# Interface mutations in a minibinder against a RatA family toxin

The target was a type II toxin-antitoxin system RatA family toxin from Pseudomonadota.

Target sequence: MTKISKQAKVAYSTNQMYALVNDIKSYPDFLPWCTEAKILKHEGDSLNASISVSMGKIKQSFTTKNKMQPDKSISMELIEGPFKKLTGHWQFNENADGESSVILDMQFEFKNKIMKHAFGAAFKKITNSMVEAFVERARVVYGTE

Starting binder sequence: SIDFSLYPLSEAEEALDVLLELFGEVAELIPNGAPAAVIRRAIRRTYERHSRLPLIRRIFREAFAEYPDPEDQFLYALRVAIEIDRYLKSQ

Predicted starting complex, target first:
């Protein structure tokens, strides 16, 4: 079981940061490891997302069920992929007006030792970089002022 | 495709362990953007360490012959490891 916890304080509101993370279709535009991101089904505060990742010629896809609390949190659980277990939780906490903390907690365990050895390093690198990638995206989309 | 029934079960188990050793060395290189030459050298070192095993010779010689790019050689080795694992579990 691999566990990742990352956070950052940002000069953007919870609404702004939540909107970036929940805009799944835009992931290929700014995440270099992401080759495709689709919403398969969307019902109220729940959706199914399919994410395709690539690190060089190493390619994998997985599907999650995401449950949203607008501007507050996004929880993710595996539907399909090379994992026995994949869970994630984004938390957006207001620090002051227009400022927030973005927290990502991820846990994953691969289906078997082959998948772990072949893909484990790539997925660990991806998950460790996610918060910083969205902070940088916020600078691009919302600006520094 | 490789007929694993032509090899002792213990050799199939050893070959799987060799492929996992390879993955441990190469899977970190690929996401870190290592040059192709570095990846190729890691694959060839694993082969040289284990080439006494007939099944390892069969796997790696096919990888080298069919896939000039070391990342494709890695992906071939991954497919073979999955096949060996399924074969061993069916025994």
């Amino acid at each position: 079981m691999t566990k990742i916890s990352k956070q950052a304080k940002v000069a953007y509101s919870t609404n702004q940061m939540y909107a970036l993370v929940n805009d799944i279709k835009s992931y290929p535009d700014f995440l270099p490891w992401c080759t495709e991101a689709k919403i398969l089904k969307h019902e109220g505060d729940s959706l199914n997302a399919s994410i395709s990742v690539s690190m060089g010629k190493i390619k994998q896809s997985f599907t999650t069920k995401n449950k949203m609390q607008p501007d507050k949190s996004i929880s993710m659980e595996l539907i399909e992929g090379p994992f026995k277990k994949l869970t994630g939780h984004w938390q957006f906490n207001e620090n002051a007006d227009g400022e927030s903390s973005v927290i990502l907690d991820m846990q994953f365990e691969f289906k078997n030792k082959i998948m772990k050895h072949a893909f484990g390093a790539a997925f660990k690198k991806i998950t460790n970089s996610m918060v910083e990638a969205f902070v940088e995206r916020a600078r691009v989309v919302y600006g520094t002022e | 495709s490789i007929d694993f029934s032509l090899y002792p079960l213990s050799e199939a188990e050893e070959a799987l362990d060799v492929l996992l050793e390879l993955f441990g060395e190469v899977a970190e290189l690929i996401p870190n953007g290592a040059p192709a030459a570095v990846i190729r050298r890691a694959i060839r070192r694993t082969y040289e360490r284990h080439s006494r095993l007939p099944l390892i010779r069969r796997i790696f010689r096919e990888a080298f012959a069919e896939y000039p790019d070391p990342e494709d050689q890695f992906l071939y080795a991954l497919r073979v490891a999955i096949e060996i694992d399924r074969y061993l579990k069916s025994q």

All structures, and all judgements of whether a mutation strengthened, weakened or preserved binding, were computed rather than measured.

1. The first step introduced Phe74Leu/Ile82Met into the binder's fourth helix. Phe74 had rested against target Ile58 and Ala118, while Ile82 had only grazed target Ile114 and Met115. Bearing these substitutions, the binder was predicted to bind far less strongly than the starting design, which remained the current lead. No reliable complex emerged, and the effects of the two mutations could not be separated.

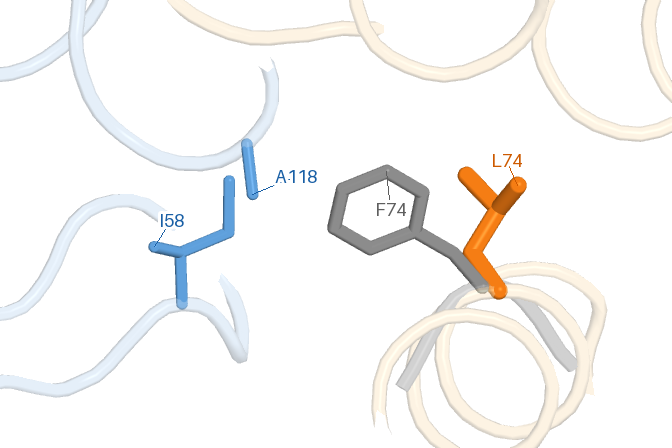
Phe74Leu, overlaid on the starting pose near target Ile58 and Ala118, with the old side chain gray, the new one orange and target residues blue. Each close-up shows one of several predicted models, with close polar atoms joined by dashes; the text goes by what most predictions agree on, which may be fewer bonds.

2. Pro31Val replaced a first-helix proline that touched target Met55, Ala121 and Ala122 and hydrogen-bonded through its backbone to target Lys125. Its predicted effect was to improve binding greatly, and the variant became the current lead. Valine kept these interactions and added packing against Lys125, although binder Ala27 eased away from target Ala118. A compact, branched side chain probably suited this largely nonpolar patch better.

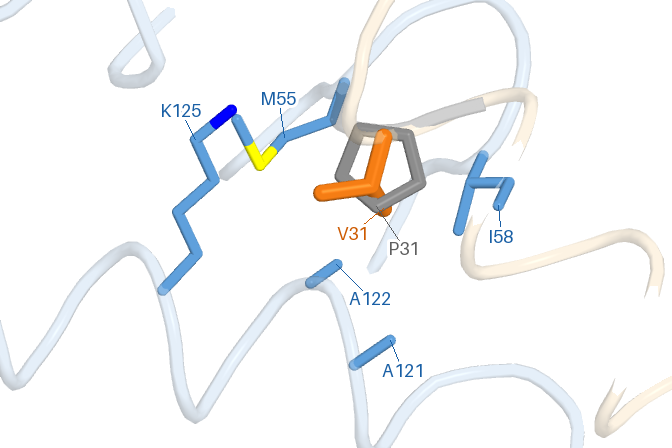
Pro31Val among target Met55, Ile58, Ala121, Ala122 and Lys125.

3. Asp85Leu removed a fourth-helix carboxylate lying against target Ile114. The prediction: a far worse binder than the current lead. Leucine still touched Ile114, an apparently suitable hydrophobic partner, so the contacts did not explain the loss.

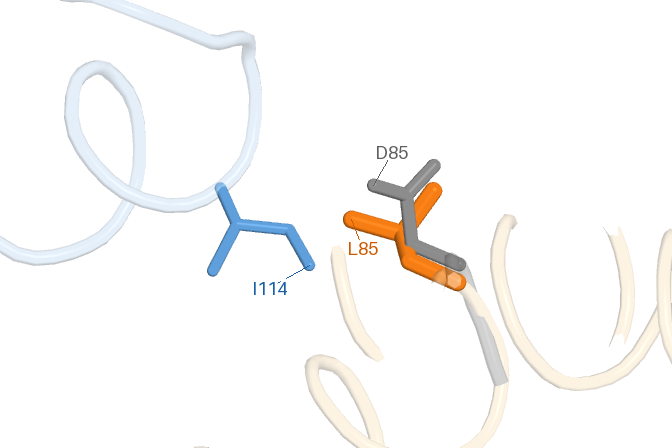
Asp85Leu beside target Ile114.

4. Asp69Glu/Leu75Tyr altered two binder residues around target Lys57: Asp69 formed a salt bridge to it from a loop, and Leu75 lay against it from the fourth helix. With both substitutions, the binder was expected to bind much less strongly. Glu69 made no lasting contact, Tyr75 only brushed the lysine, and binder Phe74 lost target Ala118. Conserving the charge had not conserved the salt bridge, suggesting that side-chain geometry also mattered.

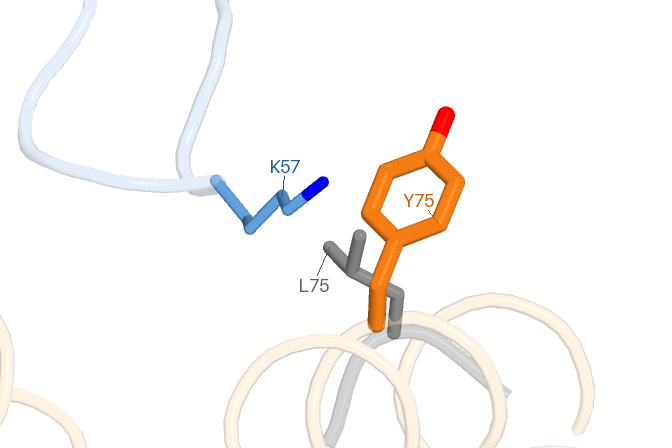
Leu75Tyr beside target Lys57.

5. Ala27Leu enlarged a first-helix residue that lightly touched target Ile58, His117, Ala118 and Ala121. Relative to the current lead, it sharply reduced predicted binding. The binder could not be placed with confidence. Alanine's sparse contacts may have marked a narrow gap with no room for leucine.

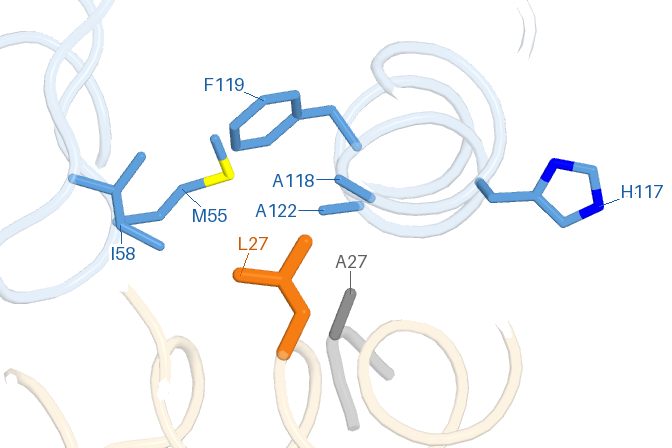
Ala27Leu with target Met55, Ile58, His117, Ala118, Phe119 and Ala122.

6. Phe23Tyr added a hydroxyl to a first-helix ring that sat against target His117 and Ala118. The computed result: a much worse binder. No dependable binding arrangement was found. The hydroxyl may have crowded the target helix or been buried without a hydrogen-bond partner.

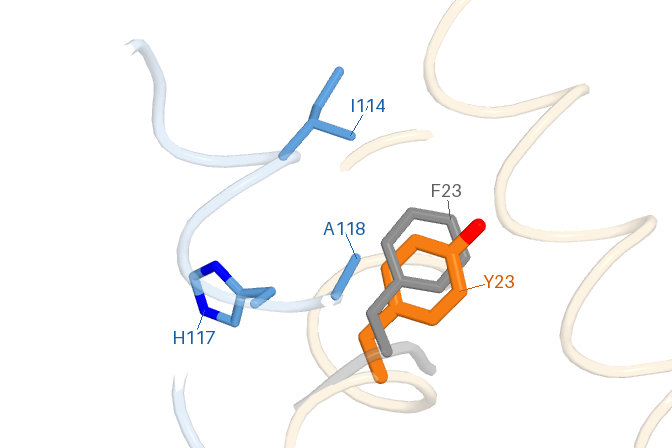
Phe23Tyr near target Ile114, His117 and Ala118.

7. Val31Leu lengthened the binder side chain contacting target Met55, Ala121, Ala122 and Lys125. Carrying leucine, the binder was predicted to bind less strongly. The Ala121 contact and the backbone hydrogen bond to Lys125 disappeared. Binder Ala27 and Ile30 now reached Met55, while binder Phe74 and Leu78 lost target Ala118, suggesting that the extra bulk shifted the interface.

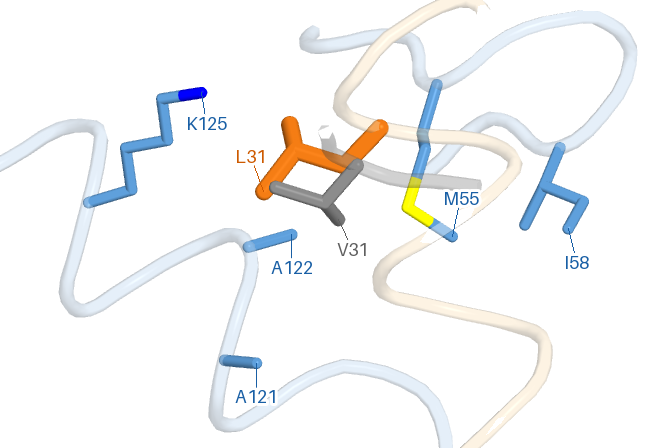
Val31Leu among target Met55, Ile58, Ala121, Ala122 and Lys125.

8. Leu20Ala truncated a first-helix residue spanning target Lys113, Ile114 and His117. Its modelled effect was to reduce binding greatly. Alanine retained only His117, and a new salt bridge from binder Asp17 to Lys113 apparently could not make up for the lost nonpolar packing.

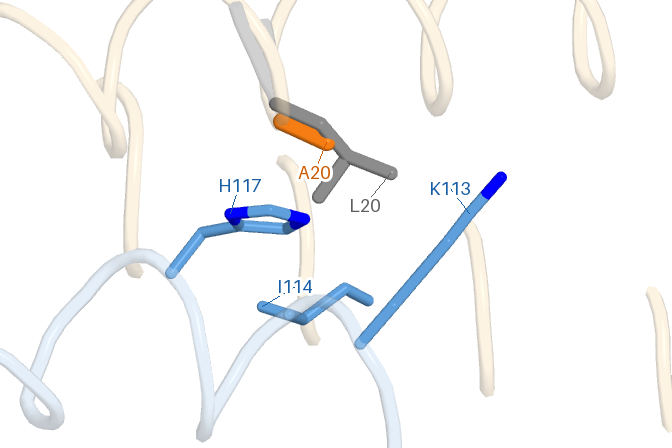
Leu20Ala facing target Lys113, Ile114 and His117.

9. Glu71Ala/Leu78Ile changed two fourth-helix positions. Glu71 had lain against target Lys57 and hydrogen-bonded to its backbone, while Leu78 had contacted target Ala118 and Phe119. The prediction: a worse binder. Ala71 touched Lys57 without the hydrogen bond, Ile78 lost Phe119, and binder Phe74 lost Ala118. Either mutation could have been responsible.

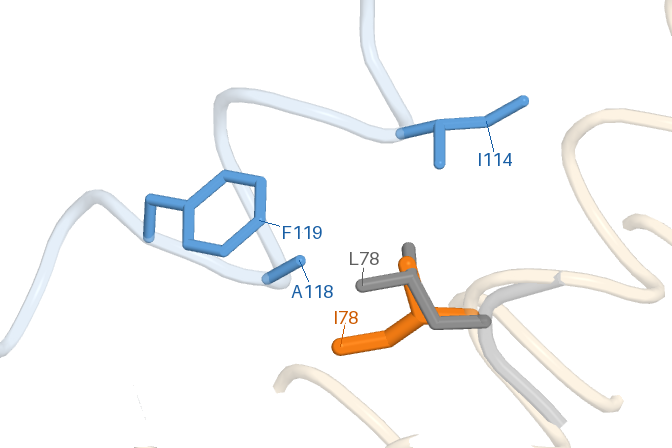
Leu78Ile near target Ile114, Ala118 and Phe119.

10. Leu75Glu placed an acid where the binder's leucine had rested against target Lys57. Bearing this substitution, the binder was expected to bind far less strongly. Despite its complementary charge, Glu75 formed no stable contact, and binder Phe74 lost target Ala118. Leucine had probably served to cover the hydrocarbon portion of the lysine.

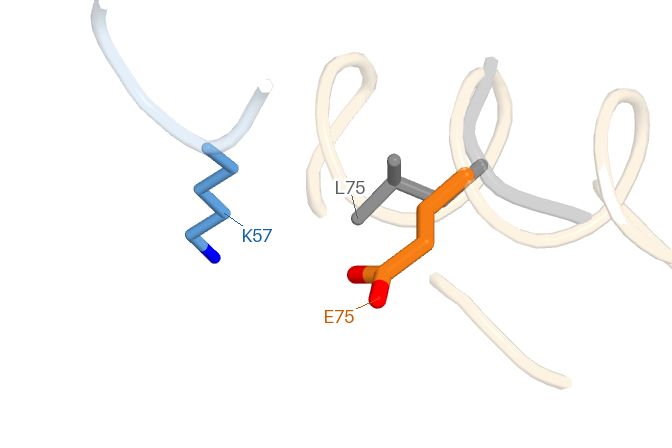
Leu75Glu beside target Lys57.

11. Glu71Gly/Phe74Leu replaced the binder's hydrogen-bond partner for the target Lys57 backbone and its ring against target Ile58 and Ala118. Relative to the current lead, the pair greatly reduced computed binding. Gly71 and Leu74 merely skimmed Lys57 and Ile58, respectively. Binder Ile30 gained target Met55, but binder Val31, Leu75 and Leu78 all lost contacts. Phe74Leu had now accompanied two large losses, implicating the ring without isolating it.

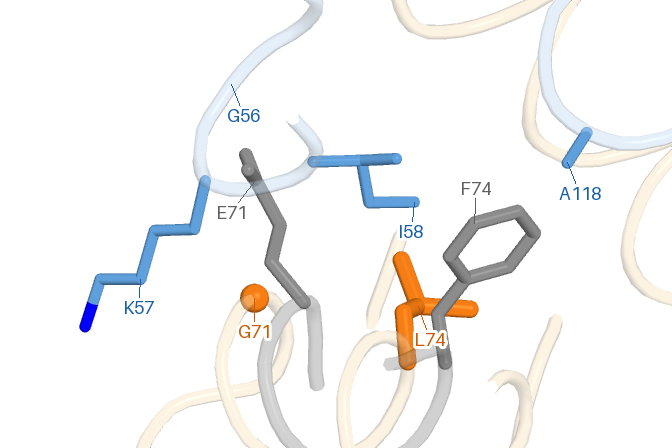
Glu71Gly/Phe74Leu with target Gly56, Lys57, Ile58 and Ala118.

12. Ile30Leu/Glu71Leu changed the binder's first-helix contact with target Ile58 together with its hydrogen bond to the target Lys57 backbone. The modelled outcome: a worse binder. Leu30 only grazed target Met55, and Leu71 found no steady partner. Binder Val31 also lost Met55, and binder Phe74 and Leu78 lost target Ala118, consistent with a broader loosening caused by either mutation or both.

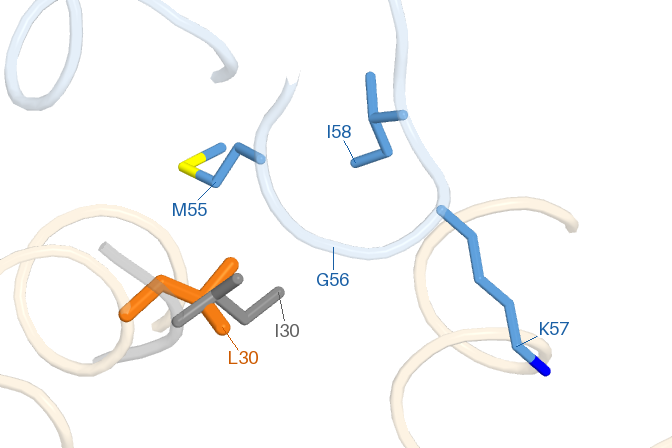
Ile30Leu near target Met55, Gly56, Lys57 and Ile58.

13. Glu71Gln exchanged an acid for an amide at the binder position that touched target Lys57 and hydrogen-bonded to its backbone. With this substitution, the binder was predicted to bind more strongly, and it became the current lead, retaining Val31. Both interactions persisted, so the contacts alone did not explain the gain. A neutral amide may have been less costly to bury while offering the same reach.

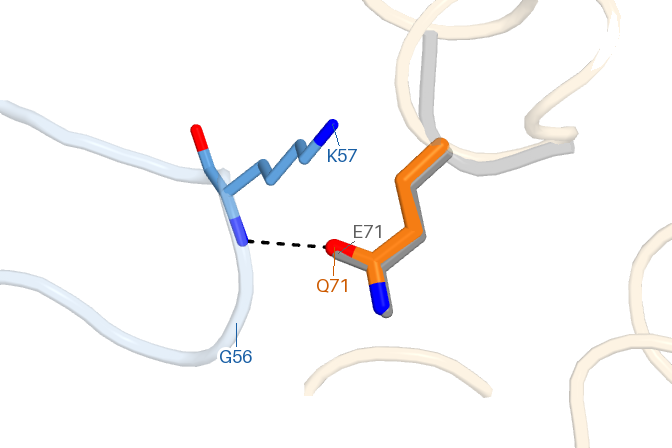
Glu71Gln beside target Gly56 and Lys57.

14. Leu20Ile/Phe23Leu reshaped the binder's first helix, where Leu20 contacted target Lys113, Ile114 and His117, and Phe23 contacted target His117 and Ala118. The predicted effect was to improve binding, and both mutations joined the current lead. Ile20 kept Ile114 and His117, and Leu23 kept both of its partners, although the Lys113 contact and a hydrogen bond from binder Asn32 to target Lys125 were lost. The pair may have fitted the target helix more comfortably, but neither mutation could be credited alone.

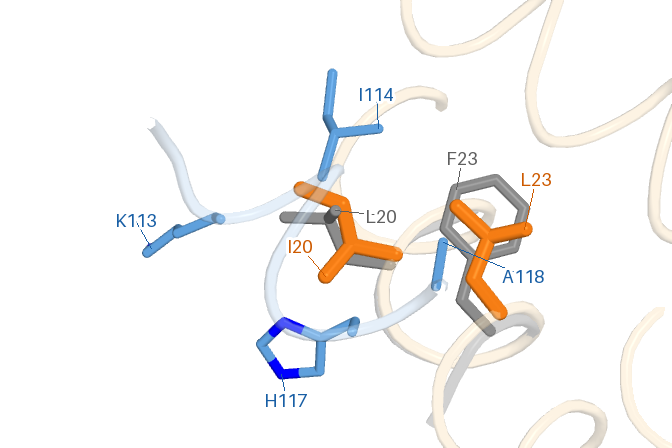
Leu20Ile/Phe23Leu facing target Lys113, Ile114, His117 and Ala118.

15. Ala27Ser added a hydroxyl to the binder residue that brushed target Ile58, His117, Ala118 and Ala121. The prediction: essentially no change in binding, so the current lead kept alanine. Serine hydrogen-bonded to the His117 backbone and nestled against Ala118. It was apparently small enough to fit, but its new bond may only have repaid the cost of removing water from the hydroxyl.

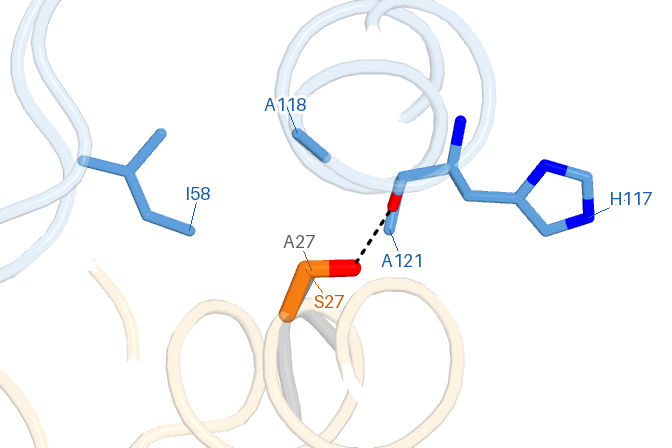
Ala27Ser among target Ile58, His117, Ala118 and Ala121.

16. Leu78Phe enlarged the fourth-helix residue lying against target Ala118 and Phe119. Bearing phenylalanine, the binder was predicted to bind with about the same strength, and the mutation was not retained. The ring additionally reached target Ile114 and Met115, while binder Ile82 switched from Met115 to Ile114. Packing seemed to have been redistributed with little net benefit.

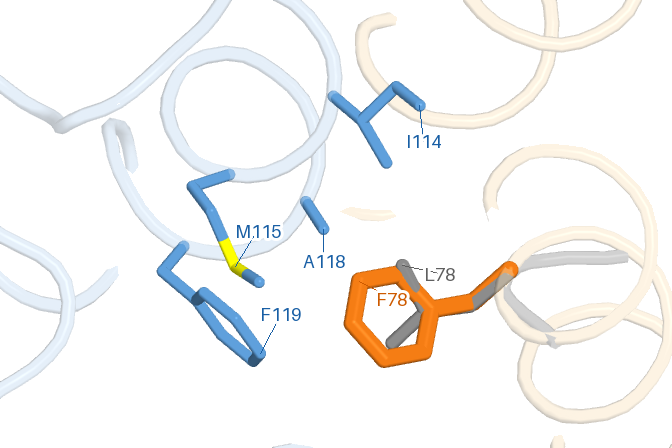
Leu78Phe with target Ile114, Met115, Ala118 and Phe119.

The best design overall came from step 14 and carried Leu20Ile/Phe23Leu/Pro31Val/Glu71Gln. Its interface was modelled with confidence, and its predicted binding was far better than that of the starting design.

Final binder sequence: SIDFSLYPLSEAEEALDVLIELLGEVAELIVNGAPAAVIRRAIRRTYERHSRLPLIRRIFREAFAEYPDPQDQFLYALRVAIEIDRYLKSQ

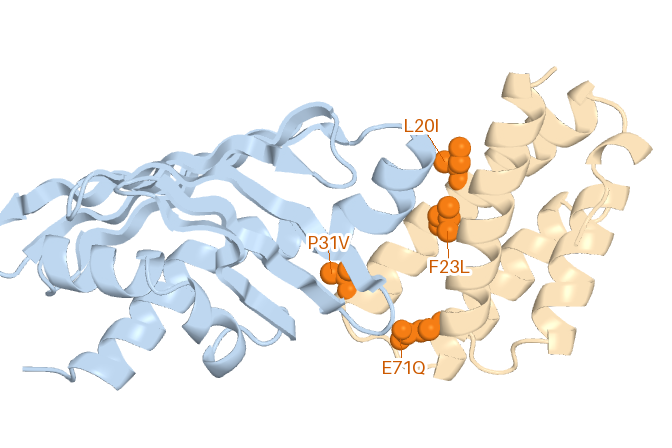
The final complex, with the target pale blue, the binder pale orange and the side chains of Leu20Ile/Phe23Leu/Pro31Val/Glu71Gln as orange spheres.

Taken together, the predictions favored closely sized nonpolar side chains against the target's helical surface from Ile114 to Lys125 and its strand residues Met55 and Ile58. On the binder's first helix, this meant valine at 31, isoleucine at 20 paired with leucine at 23, and a small residue, alanine or serine, at 27. On the fourth helix, position 78 accepted leucine or phenylalanine. Retaining binder Ile30, Asp69 and Phe74 was also favored, although each was changed only alongside another mutation. Around target Lys57, the preferred binder combined salt bridges from Asp69 and Asp72, a neutral hydrogen-bonding glutamine at 71, and nonpolar cover from Leu75.

The predictions disfavored leucine at binder positions 27, 31 and 85, alanine at 20, tyrosine at 23 and glutamate at 75. Modest adjustments of shape and polarity that preserved most existing contacts fared better than added bulk or a new charge.